Mutational analysis of a minibinder against 4-hydroxy-3-methylbut-2-en-1-yl diphosphate synthase

The target was 4-hydroxy-3-methylbut-2-en-1-yl diphosphate synthase from Streptomyces, possibly a single domain of it.

Target sequence: MDVYKLAEEVTAGLTGMEVPLRVAVMGCVVNGPGEAREADLGVASGNGKGQIFVKGEVIKTVPESKIVETLIEEAMKLAEQMEADGVASGEPATGTPTVTVS

Starting binder sequence: SPPSAKDLEKFEEIDEDFKRFALSVARRDFGDEDGGVVDLLEARREGRNRFLITMRKDDITITLRERKRGDGIAIFIEIRNDRRRRRRKNQ

The predicted pose of the binder on its target:
């Protein structure tokens, strides 16, 4: 597994996203959570597999061939969750107009 | 002219494999086949085994960090889209 090639593919997949995320790509299985905590999500690649972590916690282990697509999927989930939970919610639409001001 | 991604070769204190990686990112993600249209905002060693490269084209800034530990390498990627000309979340 070439860490730089994996990082290139990850970077390409992330470039179109609107939410800034910090992503870590590591070329060995992390024995502890230290470096995983410095990123919003990432992967530790080794032994033909990748451990995907989000906010410092391993959430799944995938085959090497699935690392990039899984990271992009998880990044999109984070971006969607931030939009849904965050600032853009507006008011509940109980018959009132939307907050599409401007 | 201001520094561009192709000027990375002049930064001798930065890991060579990391510089090569950053140039590949510039070519692949910014379409910079000539290596001269991507601004090099930062390129420095941050410590014994830590390196930083920040590149920008248009509204997109990519910050890349490398940490070398023992026989392992960690790459940290942050991509920021400067939203000055976009219509975000308010439309």
């Amino acid at each position: 597994m070439d860490v730089y090639k994996l990082a290139e593919e990850v970077t390409a997949g992330l470039t179109g996203m609107e939410v800034p995320l910090r992503v870590a790509v590591m070329g060995c299985v992390v024995n502890g959570p230290g470096e995983a905590r410095e990123a919003d999500l990432g992967v530790a690649s080794g032994n033909g597999k990748g451990q995907i972590f989000v906010k410092g916690e391993v959430i799944k282990t995938v085959p090497e061939s699935k690392i990039v697509e899984t990271l992009i999927e998880e990044a999109m989930k984070l971006a969607e969750q931030m939009e849904a939970d965050g600032v853009a919610s507006g008011e509940p639409a109980t018959g009132t107009p939307t907050v599409t001001v401007s | 002219s201001p520094p561009s991604a192709k000027d990375l070769e002049k930064f001798e204190e930065i890991d060579e494999d990391f510089k090569r990686f950053a140039l590949s990112v510039a070519r692949r993600d910014f379409g910079d086949e000539d290596g001269g249209v991507v601004d090099l905002l930062e390129a420095r060693r941050e410590g014994r085994n830590r390196f930083l490269i920040t590149m920008r084209k248009d509204d997109i800034t990519i910050t890349l960090r490398e940490r070398k530990r023992g026989d392992g390498i960690a790459i940290f990627i942050e991509i920021r889209n400067d939203r000055r000309r976009r219509r975000r979340k308010n439309q």

All structures and binding effects described here were predicted by computation, and none was measured.

(1) The complex with the binder bearing F21V, I73W, A74I and I79N was predicted to be far looser than with the starting design, the initial baseline. Originally, binder F21, in helix 2, lay against target Y4, A7 and E8. In binder strand 4, I73 met target Y4 and formed a backbone hydrogen bond with G27, A74 grazed the target strand, and I79 covered T11, L14 and T15. The mutant could not be placed reliably, and no single mutation could be blamed.

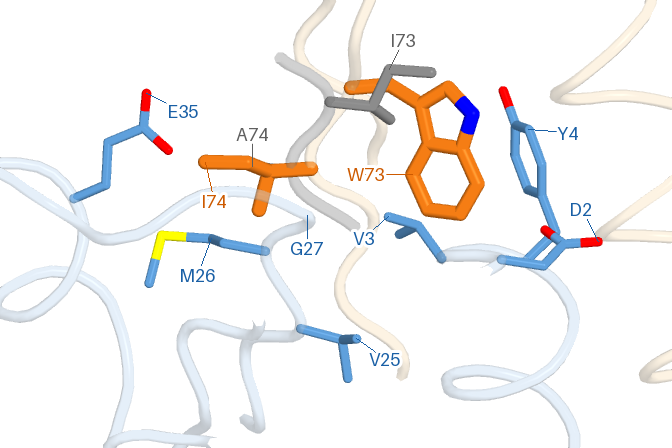
I73W and A74I overlaid on the baseline pose near target Y4, M26 and G27, with old side chains gray, new ones orange and target residues blue. Here and below, any dashes link polar atoms that lie close in one sampled model; only those that persist from model to model count as bonds in the text.

(2) Versus the baseline, A74V was predicted to bind about equally well. The alanine had only brushed target V25, M26 and E35, whereas valine rested against M26. This strand position evidently had room for a small branched side chain, but the added contact brought no clear benefit and the mutation was not kept.

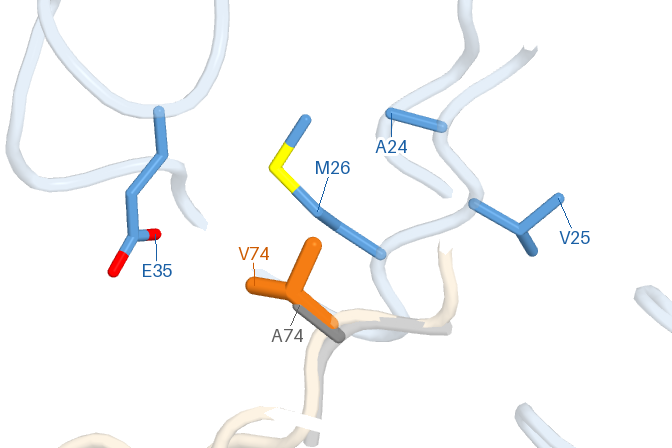
A74V beside target V25, M26 and E35.

(3) The models suggested that D29S left affinity about where it was. Binder D29, in helix 2, had leaned on target T11 and A12, which the shorter serine only skimmed. Elsewhere, binder R84 gained a salt bridge to target E18, while binder S24 lost its hydrogen bond to E8. The carboxylate at position 29 appeared dispensable, and the baseline stood.

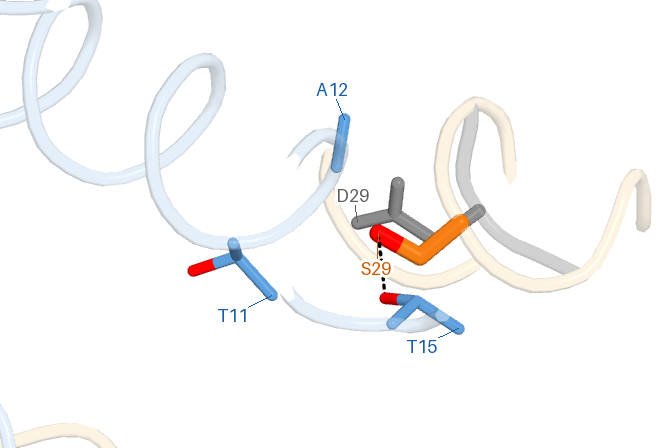
D29S beside target T11, A12 and T15.

(4) The affinity of the G72D mutant was estimated to be higher than that of the baseline. Glycine, in binder strand 4, had made no lasting contact, and aspartate only grazed target C28. Neighbouring binder I73 gained contact with target V3, while binder R67 lost a salt bridge to E38. These changes did not clearly explain the gain, although replacing a flexible glycine may have steadied the strand. G72D was carried forward as the new baseline.

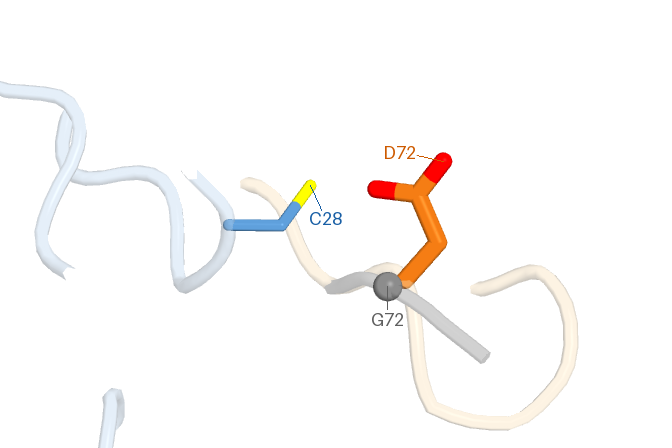
G72D beside target C28.

(5) The complex with the binder bearing F21L was predicted to be about as tight as the baseline complex. Leucine covered the same target residues as phenylalanine, namely Y4, A7 and E8, suggesting that this patch of helix accepted a sizeable hydrophobic side chain with or without a ring. Binder K68 gained a hydrogen bond to target Y4, and binder S24 lost its bond to E8. F21 was retained.

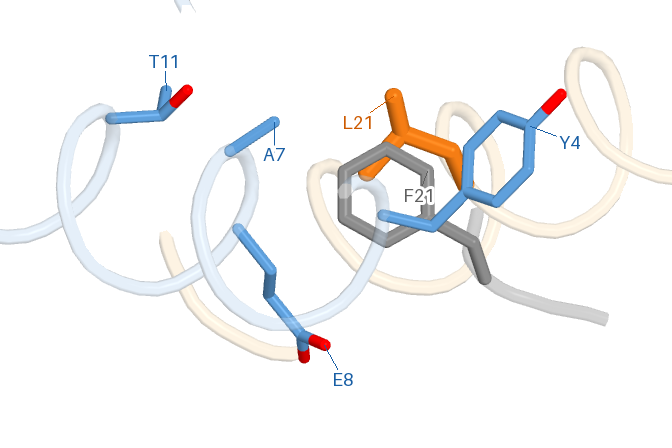
F21L against target Y4, A7 and E8.

(6) Versus the baseline, the mutant combining D15T, F21V, E66L and I75L was predicted to bind far worse. All four original residues had engaged target Y4: binder D15 and E66 through hydrogen bonds, and F21 and I75 through nonpolar contact. I75 had also paired its backbone with target V25. No trustworthy complex emerged. Disturbing the tyrosine's polar and hydrophobic surroundings together was a plausible cause, but the effects could not be separated.

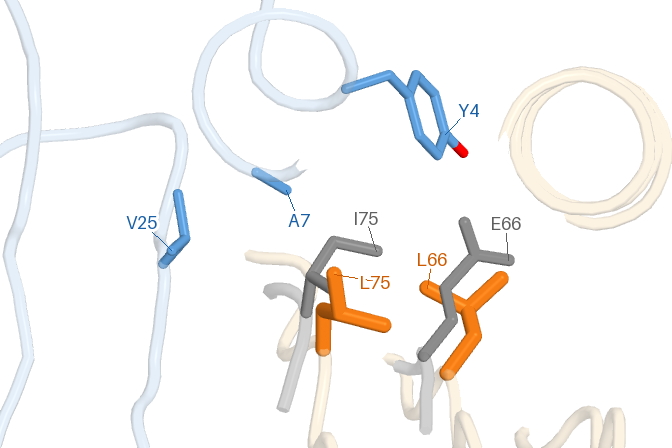
I75L and E66L overlaid on the baseline pose near target Y4, A7 and V25.

(7) S24R appeared, in the models, to leave affinity essentially unchanged. Serine, in binder helix 2, had hydrogen-bonded to target E8, and arginine formed a salt bridge with the same glutamate. A positive charge suited this acidic stretch of the target helix, but exchanging one polar interaction for another may have offered little net gain. The mutation was not adopted here.

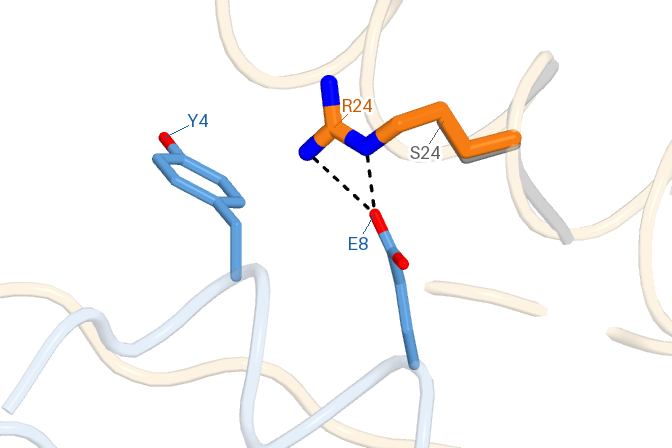
S24R near target E8 and Y4.

(8) The affinity of the mutant carrying F18Y, K68E, I73W and F76W was estimated to be far below that of the baseline. Binder F18 and K68 had sat at the fringe of target Y4, I73 against V3 and Y4, and F76 against A24. The new binding arrangement was too uncertain to interpret. Two tryptophans may have crowded the paired strands, and I73W had also featured in the first mutant, but it was never tested alone.

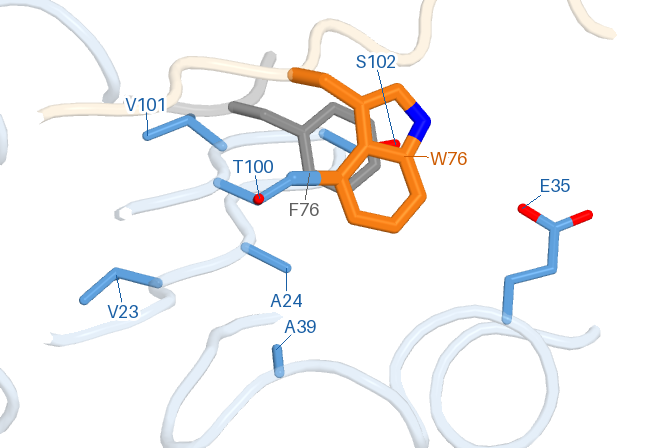
F76W near target V23, A24 and E35.

(9) The complex with the binder bearing I62N was predicted to be far looser than the baseline complex. Isoleucine, in binder strand 3, had made only glancing contact with target T11 and T15, yet the mutant yielded no dependable bound structure. So little contact hardly explained the loss. I62 may instead have supported the binder's hydrophobic core where it adjoined the target helix, a role poorly suited to a polar side chain.

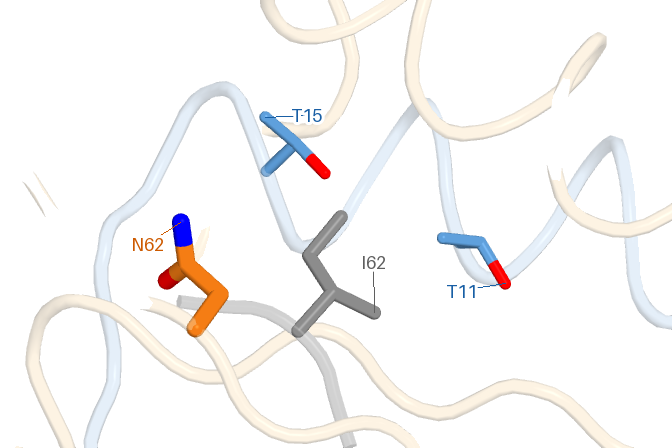
I62N overlaid on the baseline pose near target T11 and T15.

(10) Versus the baseline, the mutant with F18L, R50Y, R69H and I73A was predicted to bind worse. Binder position 18 remained marginal to target Y4, while replacing the two arginines removed light contacts with target E38 and E35. Alanine at 73 preserved the backbone bond to target G27 but no longer reached V3 or Y4, and binder D29 and I77 lost contact with T11. Reduced hydrophobic burial and the loss of positive charge near glutamates could both have contributed.

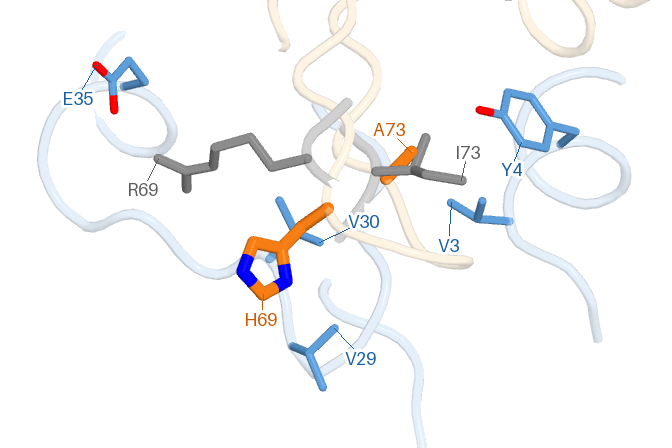
I73A and R69H near target V3, Y4 and E35.

(11) The calculations indicated that I79V left affinity where it was. Valine, in binder strand 4, lay against target L14 and T15 just as isoleucine had, and binder I62 settled against T11. The extra carbon of isoleucine seemed unnecessary at this end of the interface. The baseline did not change.

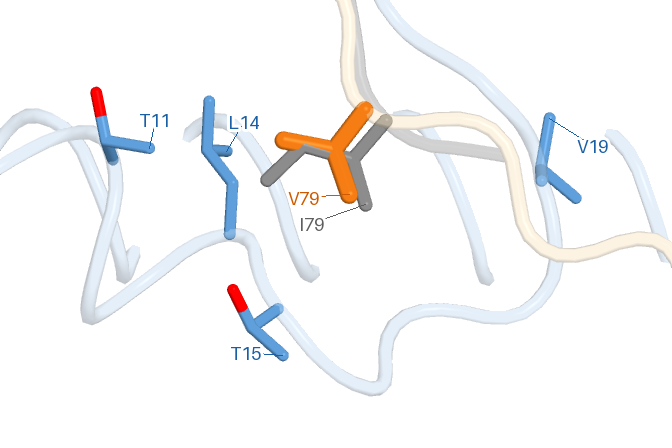
I79V against target L14 and T15.

(12) The affinity of the mutant combining V25T, E66F, I73L and E78D was estimated to be much lower than that of the baseline. Threonine at binder position 25 drew back from target T11. Phenylalanine at 66 still met target Y4 but could not hydrogen-bond to it, and the bond from binder D15 also disappeared. L73 kept the contacts of isoleucine. D78 formed a salt bridge with target R22, although binder R65 now brought a like charge close to that arginine. Losing the polar partners of Y4 was one possible cause among several.

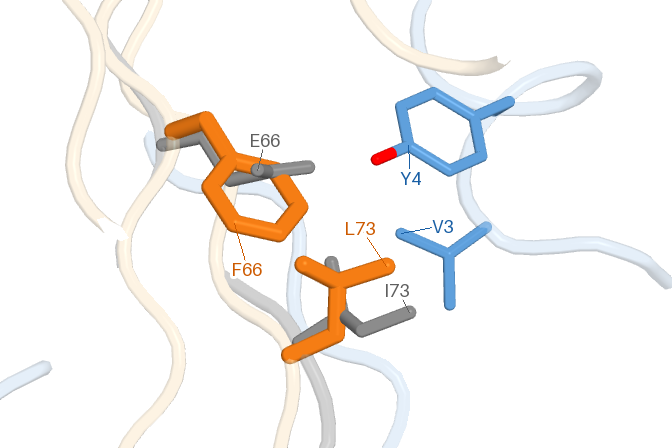
I73L and E66F beside target V3 and Y4.

(13) The complex with the binder bearing K89L was predicted to be much like the baseline complex in strength. Neither lysine nor leucine, in a loop near the binder's C-terminus, made persistent contact with the target. The added hydrophobic side chain apparently had nothing to bury itself against, and it was not kept.

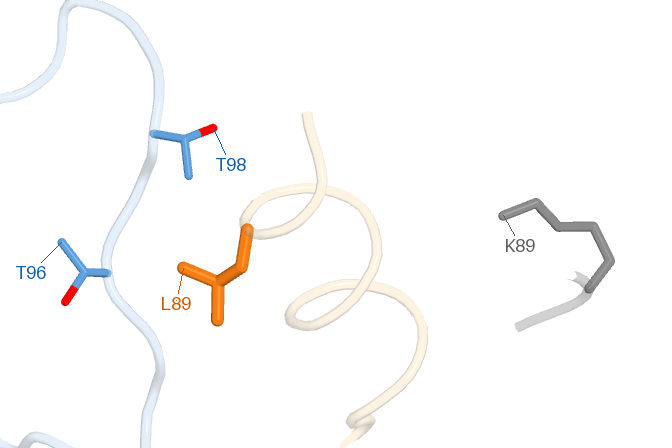
K89L near target T96 and T98, with the baseline binder overlaid on the mutant's pose.

(14) Versus the baseline, I79T was predicted to bind about as well. Threonine gave up the close contact of isoleucine with target L14 and T15, and only skimmed target T15, P20 and L21, while binder I62 moved against T11. Together with I79V, this suggested that position 79 tolerated smaller β-branched residues, even a polar one. The baseline stood.

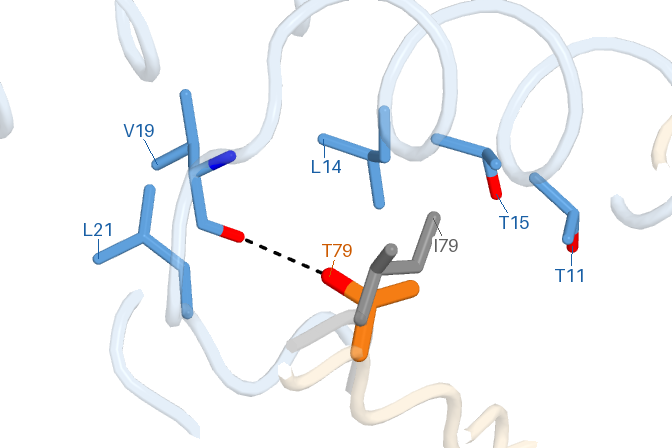
I79T near target L14, T15 and L21.

(15) In the models, I62K, D72W, A74H and R83W together left affinity far lower. Contacts nevertheless grew at three sites: binder K62 hydrogen-bonded to target T15, W72 lay against C28, and H74 met M26 and hydrogen-bonded to E35. However, W83 replaced a salt bridge to target E18 with simple contact, and binder R67 lost its bridge to E35. Those losses, the removal of D72 or a charge at the normally hydrophobic position 62 may have outweighed the new contacts.

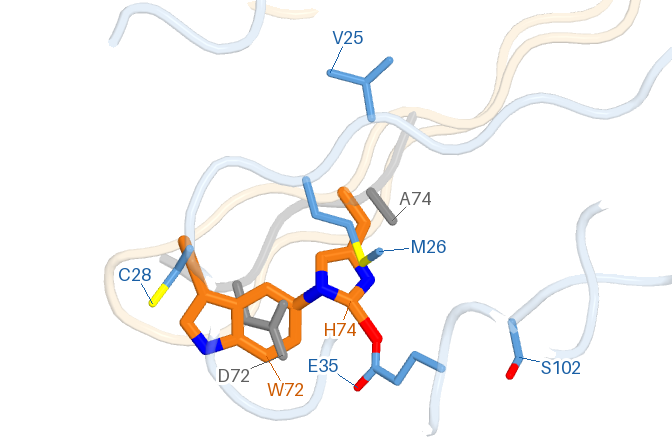
A74H and D72W near target M26, C28 and E35.

(16) The affinity of the mutant carrying D17E, F21E, A74S and I75Y was estimated to be far lower than that of the baseline. Binder D17, F21 and I75 had all bordered target Y4, with the latter two also covering A7, while A74 was peripheral. No credible complex was obtained. Glutamate at 21 would have put a charge on a hydrophobic patch beside target E8, and tyrosine at 75 might not have fitted, but neither explanation was tested separately.

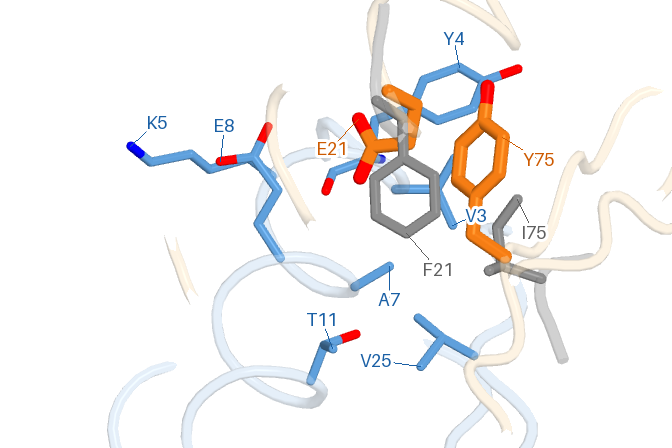
I75Y and F21E overlaid on the baseline pose near target Y4, A7 and E8.

(17) The complex with the binder bearing S4K, F21L, S24R and I79V was predicted to be tighter than the baseline complex. Binder position 4, in a loop, stayed clear of the target. Binder L21 preserved the contacts with target Y4, A7 and E8, R24 replaced a hydrogen bond to E8 with a salt bridge, and V79 kept L14 but not T15. Binder R28 also closed onto target E8 and E9, and I62 onto T11. Three of these mutations had been neutral singly and S4K was never isolated, so small effects may have accumulated. All four were carried forward into the new baseline.

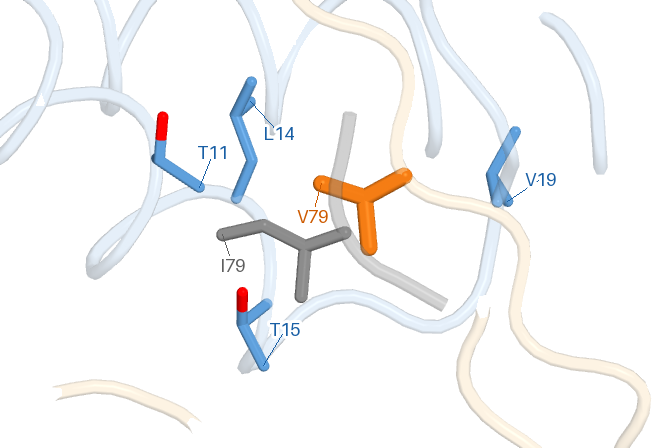
I79V near target T11, L14 and T15.

(18) Versus this baseline, D29S was predicted to bind about equally well. As before, serine exchanged the closer contact of aspartate with target T11 and A12 for a light touch on these residues and T15. A neutral result in two backgrounds suggested that this contact contributed little. D29 was retained.

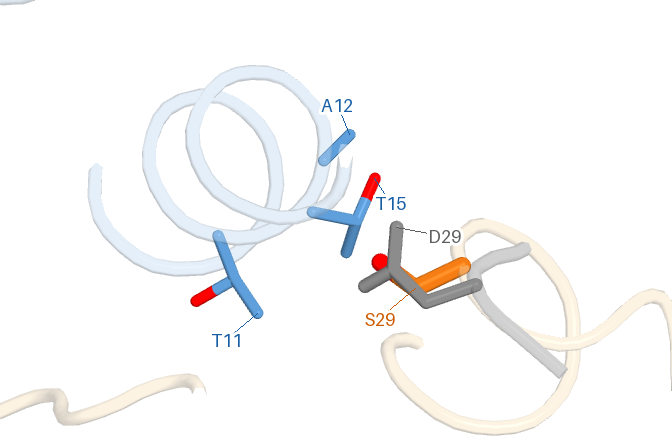
D29S near target T11, A12 and T15.

(19) F18Y seemed, by calculation, to leave affinity unaltered. Both aromatic residues, in binder helix 2, lay at the edge of target Y4. The added hydroxyl gained no interaction with the target, and binder K68 lost its hydrogen bond to Y4. The mutation was not kept, but its tolerance here suggested that it had not by itself caused the eighth mutant's predicted loss.

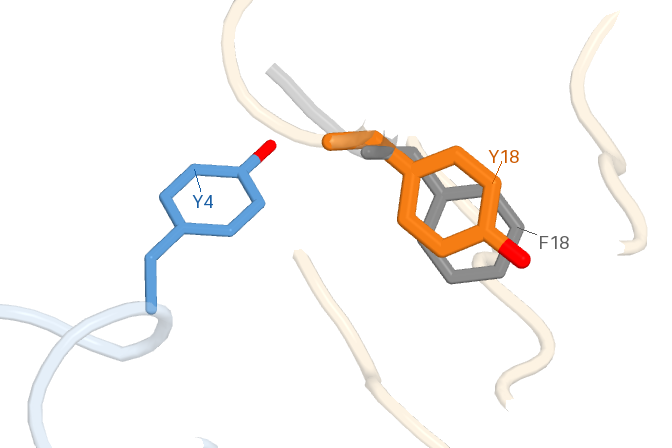
F18Y beside target Y4.

The best design overall was the seventeenth mutant, which differed from the start by S4K, F21L, S24R, G72D and I79V. It was predicted to bind better than the starting design, and its interface was modelled with confidence.

Final binder sequence: SPPKAKDLEKFEEIDEDFKRLALRVARRDFGDEDGGVVDLLEARREGRNRFLITMRKDDITITLRERKRGDDIAIFIEVRNDRRRRRRKNQ

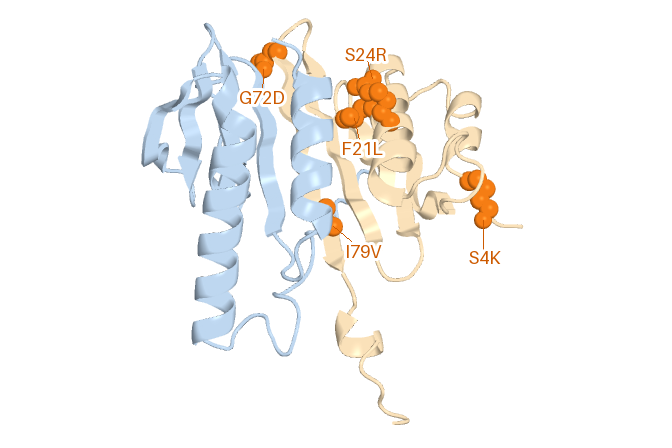
The final complex, with the target pale blue, the binder pale orange and side chains that differ from the start shown as orange spheres.

The predictions favored a binder that paired with the target strand while covering the adjacent helix. Binder I73, I75 and I77 formed backbone hydrogen bonds with target G27, V25 and V23, and their side chains covered V3, Y4, A7, V10, T11 and L14. Isoleucine remained the best-supported choice at all three sites, although 73 and 75 were varied only in combinations and 77 not at all. Target Y4 was best served by both a sizeable hydrophobic residue at binder position 21, leucine or phenylalanine, and hydrogen-bonding partners at 15, 66 and 68. Basic residues suited the target's acidic surface, with binder R24 and R28 at E8, and R50 and R67 at E35. Single mutations supported aspartate over glycine at binder position 72 and isoleucine over asparagine at 62, whereas positions 18, 29, 74, 79 and 89 tolerated the individual changes tried.

The predictions argued against a polar residue at binder position 62. Less certainly, because the evidence came from combined mutations, they disfavored small or charged residues at 21, bulky aromatics along strand 4, and the removal of hydrogen bonds to target Y4 or of arginines near target glutamates. Additional contacts alone did not reliably improve predicted binding.